# Side-chain substitutions in a minibinder against pseudouridine synthase

The target was pseudouridine synthase from Lactobacillales.

Target sequence: MLLGQLLLESNLGTRKEIKRLFKDGKILVNQQVVYEFGTVVDPSWMTITVDEVPLETNITHTYYIAHKPKGYVSANKDAQFPTVLDLIAPEDNPGNLSISGRLDRDAHGLVFLTNNGQLHYILQQPKFDIEKTYRVTVNGLMDGKMVAAFEAGVVFEDGTVCKPATLDILTASAQSSTGIVRISQGQRHQIKKMFLACGVKVTDLFRQKIGPLDLGDLPEGAYRSLNETEKLAVMDMFLLYNRRNG

Starting binder sequence: RPPTLKEAMDIAFEDLVEAAEYNGMDAEEILKQALYAFDFVYFGSEEDFEDDEFFELANDFIDRLAEEMGIDLDEARATARDYEREFRRRYLR

The predicted pose of the binder on its target:
Amino acid sequence: MLLGQLLLESNLGTRKEIKRLFKDGKILVNQQVVYEFGTVVDPSWMTITVDEVPLETNITHTYYIAHKPKGYVSANKDAQFPTVLDLIAPEDNPGNLSISGRLDRDAHGLVFLTNNGQLHYILQQPKFDIEKTYRVTVNGLMDGKMVAAFEAGVVFEDGTVCKPATLDILTASAQSSTGIVRISQGQRHQIKKMFLACGVKVTDLFRQKIGPLDLGDLPEGAYRSLNETEKLAVMDMFLLYNRRNG
Amino acid sequence: RPPTLKEAMDIAFEDLVEAAEYNGMDAEEILKQALYAFDFVYFGSEEDFEDDEFFELANDFIDRLAEEMGIDLDEARATARDYEREFRRRYLR
């Protein structure tokens, strides 16, 4: 939820009166002064202090990462295929979760799930340069020309120029290569199109990271809650987004 | 200089249209995301403004969004009307 929504719902005054509290440095989130109504918060683990008094709330948000298997769709419902929400236990209320960072059915790896709608809204903005990290296997050679093409911005046959990305080659051969791709642009099938423009086809697409979130050793088909450090890191990405967009 | 209320709404509109295209959102999801955009504009704006000015801009936004994205205009307007009613009940006396 937004901090300003929480403060208005708590009967602390009008928008103007609360704006004065912000200007006077009277509003703290986790012991840090906050000046903006539009700050995304979760009071279930963030301490919100108004004029030195902790604000009491009953609001709870949930935050999961999941290791999406191949063959699963990134949707709330699907008539034909299992969904990433089907991985979530019924007691964790999968129907309340929004899917941030959708993966194609034939890709696997990290997906982020939350019922914090304002956070989800921000994370869906393509202009927010959230870096994603993939391990990619292709059916041919990765080489230094390909690395340079990624860094310069891959050019599609239709003349579209991709944003700069990085390709770190792990193994390379004429038959198969594996590398790490770091990319902030998230157009549909973009990584596959980039490699196709370089003359090779993706045979495996695995997302390891979304911004500060790392899949780590989470088994395929498993999910877990974020820890406090990870929640803070995700909220810090939102603060950077606010600064860039005014 | 920070954006005016109208400029913030125009930025949010452009951002939402781009996000909707990139994510392949349906009409229901687009309208839901518009309500979050309104919240971010209202609570993110630094200028003083009248609440009626904000809702007039939100109504213009929803009409433009319905035209741009091919959403049923009556559904979009009902969504905006329900948003204003609920917003006033919760946040405005």

All structures and binding effects described here were computed, and only experiments could confirm them.

## 1. Ala12Gly + Tyr42Trp

Binder Ala12, in helix 1, grazed target Tyr121, while Tyr42, in helix 2, lay against target Arg15 and made a backbone hydrogen bond to it. The variant was superior by the score and became the parent. Gly12 remained marginal, whereas Trp42 kept both interactions and reached target Leu8. The larger ring may have buried more nonpolar surface, although neither substitution was tested alone.

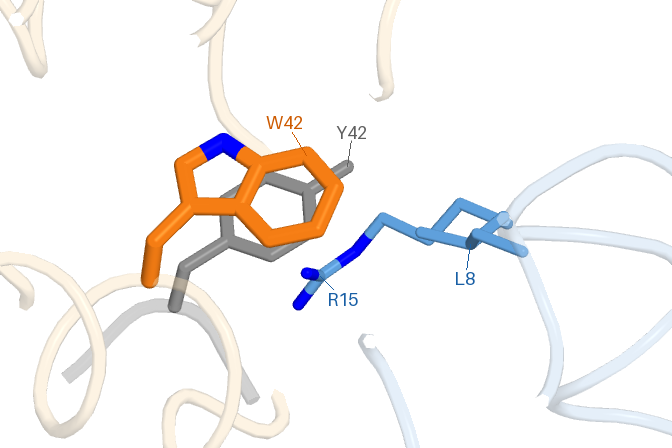
Tyr42Trp beside target Leu8 and Arg15, with the old side chain gray, the new one orange and target residues blue. Here and below, any dashes link polar atoms that lie close in one sampled model; the discussion ignores those that don't recur across predictions.

## 2. Gly24Glu + Gln33Met

Gly24, in a binder loop, scarcely met target Arg188, and Gln33, in helix 2, rested on target Tyr121. The score was essentially unchanged, so the parent was kept. Glu24 formed a salt bridge with Arg188 and Met33 added contact with target His120, but binder Glu29 lost its hydrogen bond to that histidine. Gains and losses may have cancelled.

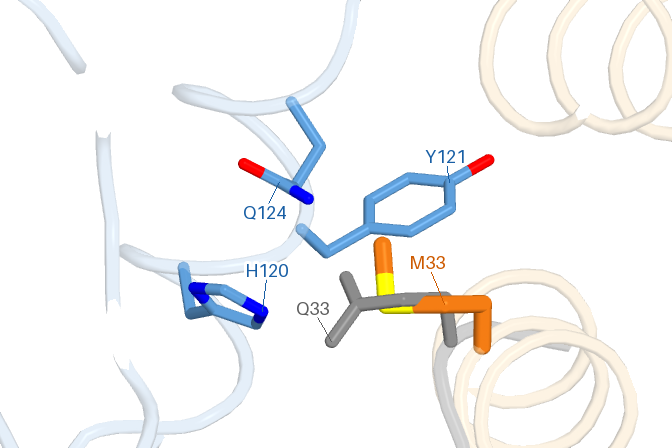
Gln33Met with target His120, Tyr121 and Gln124.

## 3. Gly12Ala + Met25Trp + Ser45Ala

Binder Gly12 brushed target Tyr121. In the binder's loops, Met25 touched target Gln124 and Ser45 made a backbone hydrogen bond to target Arg15. This variant proved inferior by the score and was dropped. Trp25 and Ala45 preserved those loop contacts, but Ala12 had no steady partner, and binder Ala19, Glu29 and Gln33 lost interactions with target Gln124, His120 and Tyr121, respectively. The helices may have settled less closely against this patch.

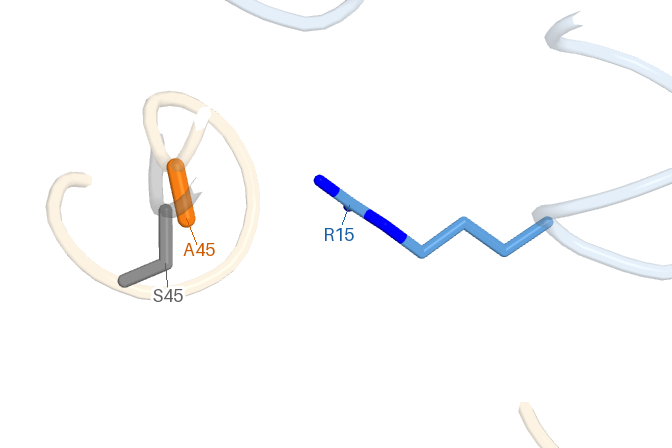
Ser45Ala beside target Arg15.

## 4. Glu21Gln + Asp39Thr + Phe49Gln

Binder Glu21, in helix 1, had no stable contact; Asp39, in helix 2, hydrogen-bonded to target Gln5; and loop residue Phe49 leaned on target Arg15. By the score the variant was far inferior, and it was discarded. Neither glutamine engaged the target, Thr39 made only glancing contacts, and binder Phe40 lost target Leu2 and Val40. Reduced packing and the missing hydrogen bond were both plausible causes.

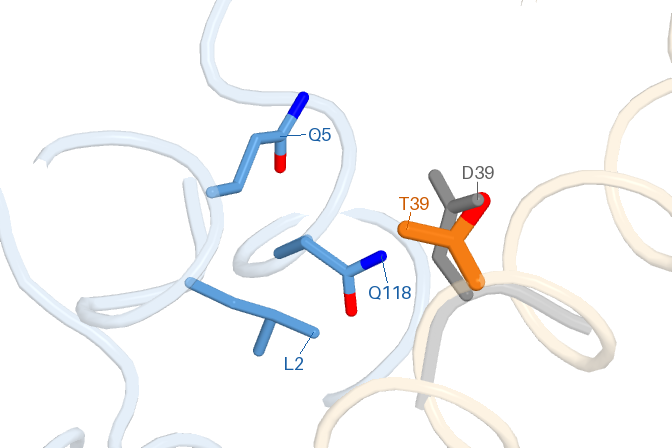
Asp39Thr near target Leu2, Gln5 and Gln118.

## 5. Phe40Tyr + Phe43Pro

Both phenylalanines projected from binder helix 2. Phe40 sat among target Leu2, Val40, Gln118, Tyr121 and Ile122, and Phe43 covered target Leu2, Gly4, Gln5, Leu8 and Phe37. The result was far inferior by the score, and the parent stood. Tyr40 packed only against target Leu2 and Tyr241, Pro43 only against Phe37, and two backbone hydrogen bonds to target Arg15 disappeared. A hydroxyl is costly to bury, and proline can distort a helix; either could have been responsible.

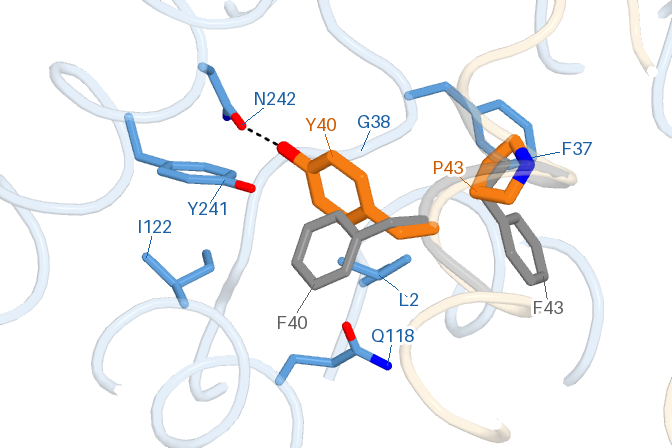
Phe40Tyr + Phe43Pro amid target residues including Leu2, Phe37, Ile122 and Tyr241.

## 6. Glu18Tyr + Tyr36Asp

Binder Glu18, in helix 1, touched target Pro126, and Tyr36, in helix 2, spanned target Gly117, Gln118 and Tyr121. Inferior by the score, the variant was set aside. Tyr18 still met Pro126, while Asp36 hydrogen-bonded to Gln118 and touched Tyr121 but no longer covered Gly117. A short carboxylate was perhaps a poor replacement for a broad ring.

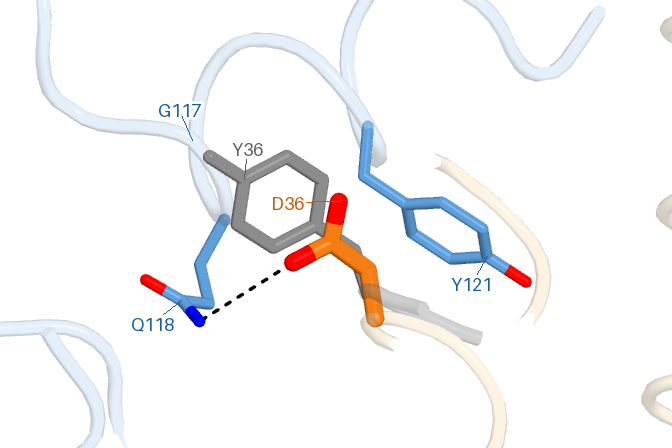
Tyr36Asp with target Gly117, Gln118 and Tyr121.

## 7. Met25Trp + Gln33Met + Phe40Leu

In the parent, Met25 touched target Gln124, Gln33 touched target Tyr121, and Phe40 occupied the largely nonpolar site around target Ile122. The combination was superior by the score and became the new parent. All three new side chains, along with binder Leu16, gathered on Tyr121. Met33 also reached target His120, and Leu40 exchanged target Leu2 and Val40 for Tyr241.

A shared hydrophobic shell around Tyr121 was a likely explanation. Trp25 and Met33 had appeared in separate variants that brought no gain, so they may have needed each other or Leu40.

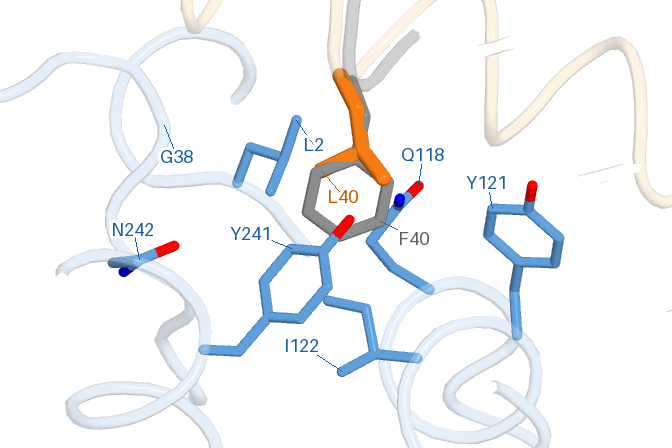
Phe40Leu among target residues including Leu2, Gln118, Tyr121, Ile122 and Tyr241.

## 8. Ala19Val + Tyr36Arg

Binder Ala19, in helix 1, lightly touched target Gln124, Gln125 and Pro126, while Tyr36 lay across target Gly117, Gln118 and Tyr121. The score placed this variant as far inferior, and it was abandoned. Val19 packed against all three neighbours and Arg36 retained the tyrosine's partners, but binder Asn23 lost its hydrogen bond to the Gln124 backbone. These contacts hardly explained so large a decline; crowding by valine or partial burial of arginine's charge may have contributed.

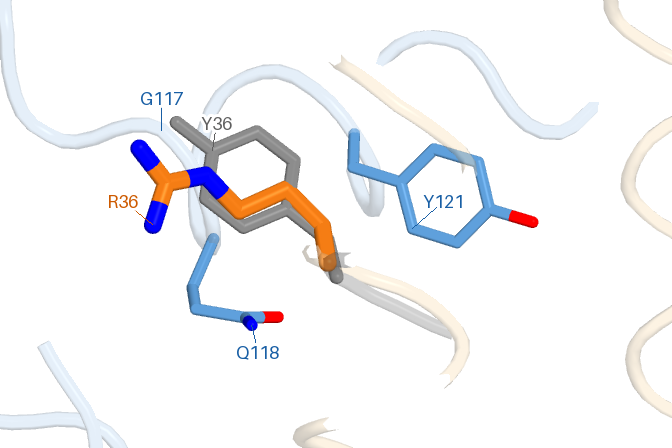
Tyr36Arg beside target Gly117, Gln118 and Tyr121.

## 9. Asp39Asn + Asp48Ser + Arg90Leu

Binder Asp39 hydrogen-bonded to target Gln5, loop residue Asp48 formed a salt bridge with target Lys19, and Arg90, in helix 4, skimmed target Leu8 and Glu9. The variant scored about level with the parent, which was retained. Asn39 bonded to target Gln118 instead, Ser48 lost contact, and Leu90 stayed peripheral. The salt bridge apparently mattered little, as is common for ion pairs exposed to water.

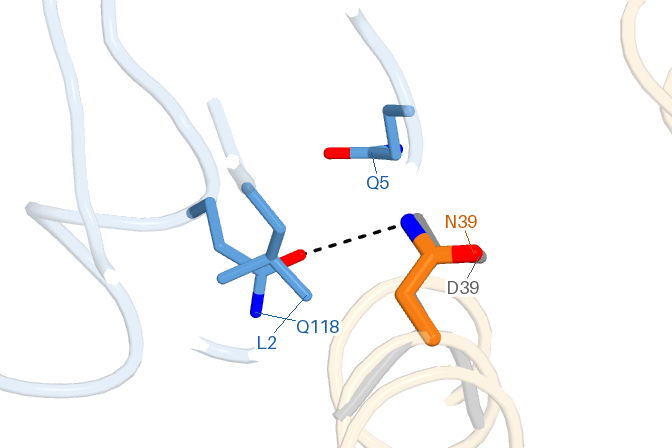
Asp39Asn with target Leu2, Gln5 and Gln118.

## 10. Gly24Glu + Phe43Gly

Binder Gly24 had no consistent partner, whereas Phe43 still covered target Leu2, Gly4, Gln5, Leu8 and Phe37. The pair emerged superior by the score and was carried forward. Glu24 formed a salt bridge with target Arg188, and Gly43 kept only faint contacts. Elsewhere, binder Trp42 gained packing against target Gln5 while losing it against Arg15, and binder Asp15 and Leu16 gained hydrogen bonds to target Asn245 and Tyr121, respectively. Removing the ring may have let the binder settle differently, though its effect was not isolated.

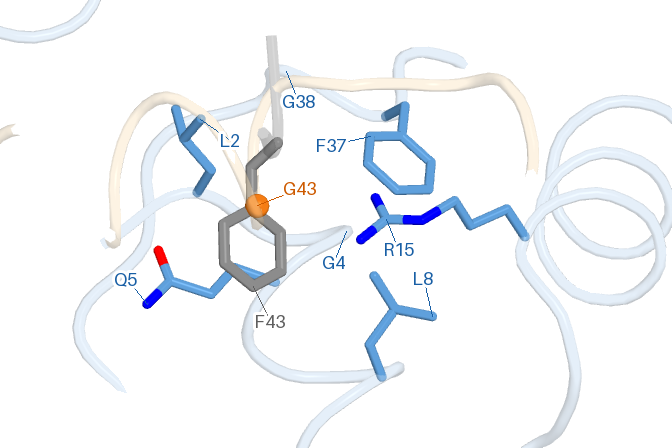
Phe43Gly facing target residues including Leu2, Gly4, Gln5, Leu8 and Phe37.

## 11. Ser45Ala + Asp48Glu

Both binder loop residues hydrogen-bonded to target Arg15, and Asp48 also rested against it. No appreciable change in score followed, and the parent remained. Ala45 kept the backbone bond, while Glu48 bonded to the backbones of target Arg15 and Lys16. The serine hydroxyl thus seemed dispensable, and the extra bond brought no evident benefit.

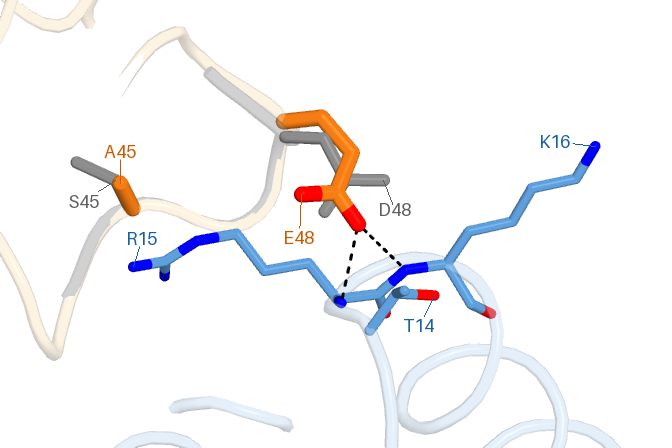
Ser45Ala + Asp48Glu beside target Thr14, Arg15 and Lys16.

## 12. Trp42Phe + Gly43Thr

Binder Trp42 lay over target Gln5, Leu8 and Glu9, and Gly43 sat loosely by target Leu2, Gly4, Gln5 and Phe37. The variant was inferior by the score and was not kept. Phe42 packed only against Leu8, Thr43 met Gln5, and binder Glu47 lost its salt bridge to target Lys19. The smaller ring, or a β-branched residue poorly suited to a helix, could have accounted for the decline.

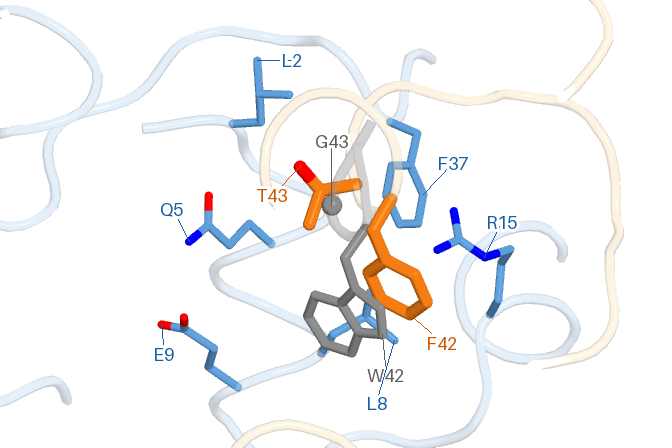
Trp42Phe + Gly43Thr with target residues including Gln5, Leu8, Glu9 and Arg15.

## 13. Glu24Gly + Glu47Asn

The binder's loop glutamates Glu24 and Glu47 formed salt bridges with target Arg188 and Lys19, respectively. The variant was comparable by the score, leaving the parent in place. Both bridges were gone, which suggested that neither was essential and, indirectly, that variant 10 had owed more to Phe43Gly.

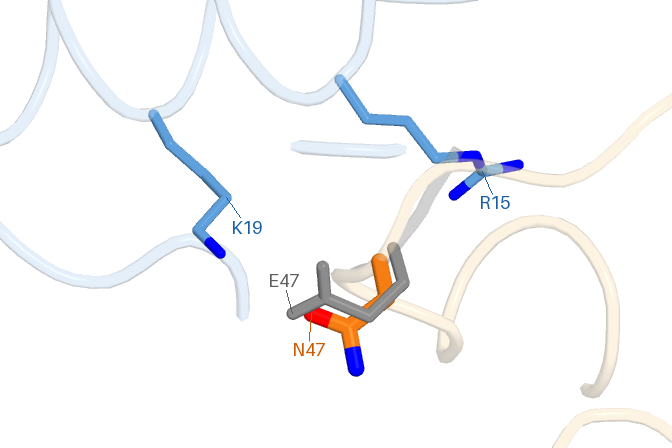
Glu47Asn near target Arg15 and Lys19.

## 14. Trp25Met + Gly43Phe

These substitutions restored two starting residues. Binder Trp25 had covered target Tyr121 and Gln124, and Gly43 had just skirted the patch around target Gln5. By the score the reversion was inferior, so it was dropped. Phe43 regained its original packing, but Met25 missed Tyr121, and binder Asp15 and Leu16 lost their hydrogen bonds to target Tyr241, Asn245 and Tyr121. The restored ring apparently could not offset those losses.

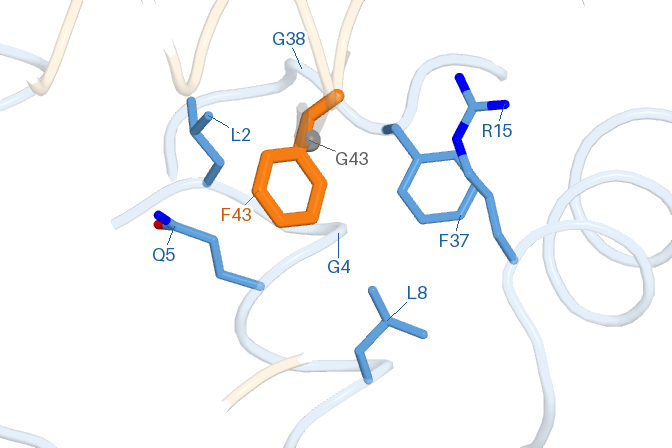
Gly43Phe against target residues including Leu2, Gln5, Leu8 and Phe37.

## 15. Trp25Leu + Met33Val

Binder Trp25 and Met33 shared target Tyr121 and extended to target Gln124 and His120, respectively. This variant, far inferior by the score, was rejected. Leu25 only grazed Gln124, Val33 kept Tyr121 alone, and binder Asp15 again lost two hydrogen bonds. Since both replacements were nonpolar, reach and shape probably mattered as well as hydrophobicity.

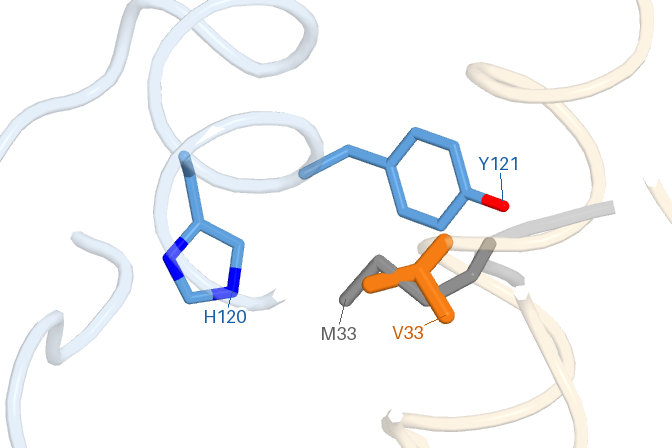
Met33Val beside target His120 and Tyr121.

## 16. Ile11Val + Tyr22Phe + Asn23Lys

Along binder helix 1, Ile11 touched target Asn245, Tyr22 hydrogen-bonded to the backbones of target Gly186 and Gln187, and Asn23 to that of target Gln124. The outcome was far inferior by the score, and the parent was preserved. Val11 lost steady contact, while Phe22 and Lys23 lay against the target without those hydrogen bonds. Backbone groups left unpaired were a plausible cost, although the three effects could not be separated.

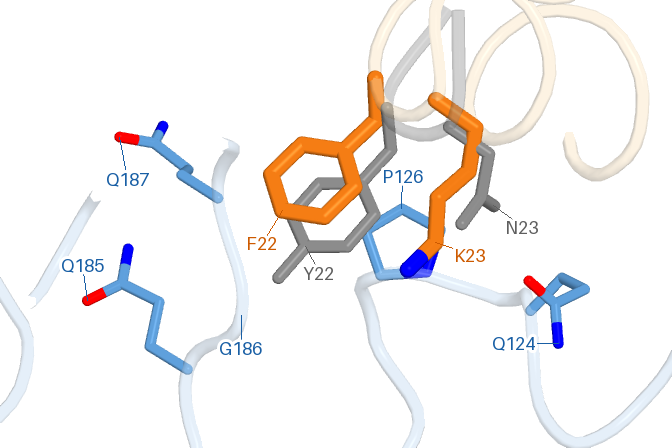
Tyr22Phe + Asn23Lys with target Gln124, Pro126, Gln185, Gly186 and Gln187.

## 17. Trp42Tyr + Gly43Phe

Binder Trp42 covered target Gln5, Leu8 and Glu9, next to the lightly engaged Gly43. The score hardly moved, and the parent was kept. Tyr42 retained only the backbone hydrogen bond to target Arg15, while Phe43 spread over target Leu2, Gly4, Gln5, Leu8 and Phe37. A ring at either position could apparently serve this patch.

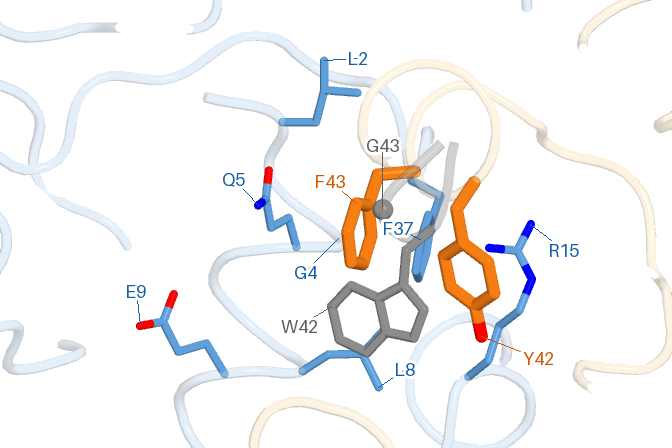
Trp42Tyr + Gly43Phe with target residues including Gln5, Leu8, Glu9, Arg15 and Phe37.

## What the predictions favored

The best design was variant 10, far superior to the start by the score, with a confidently predicted interface. It carried Ala12Gly + Gly24Glu + Met25Trp + Gln33Met + Phe40Leu + Tyr42Trp + Phe43Gly.

Final binder sequence: RPPTLKEAMDIGFEDLVEAAEYNEWDAEEILKMALYAFDLVWGGSEEDFEDDEFFELANDFIDRLAEEMGIDLDEARATARDYEREFRRRYLR

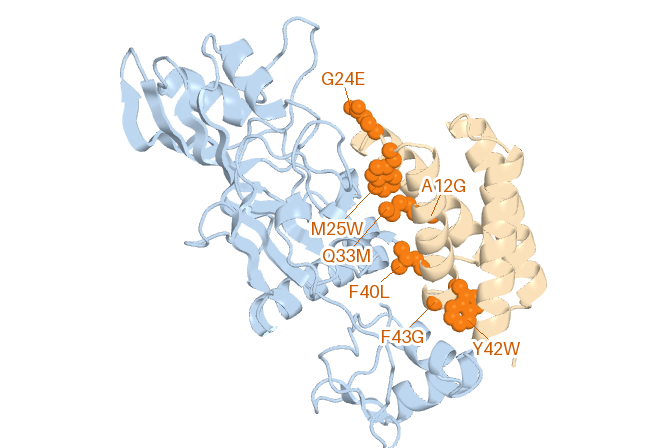
The final complex, with the target pale blue, the binder pale orange and side chains that differ from the start as orange spheres.

The predictions chiefly favored enclosing target Tyr121 with nonpolar and aromatic groups of sufficient reach: binder Trp25, Met33, Tyr36 and Leu40, supported by Leu16. They also favored designs that kept hydrogen bonds from binder Tyr22 and Asn23 to the target backbone, and from binder Asp15 to target Tyr241 and Asn245. The patch around target Gln5 and Leu8 appeared to need just one well-placed ring, either binder Trp42 beside Gly43 or Phe43 beside Tyr42. Salt bridges from binder positions 24, 47 and 48 seemed optional.

Because substitutions always came in groups, individual liabilities remained inferences. The disfavored binders included those with shorter side chains at 25 and 33, a charge at 36, valine at 19, tyrosine at 40 with proline at 43, lost hydrogen bonds at 22 and 23, or threonine at 39 with no aromatic ring at 49.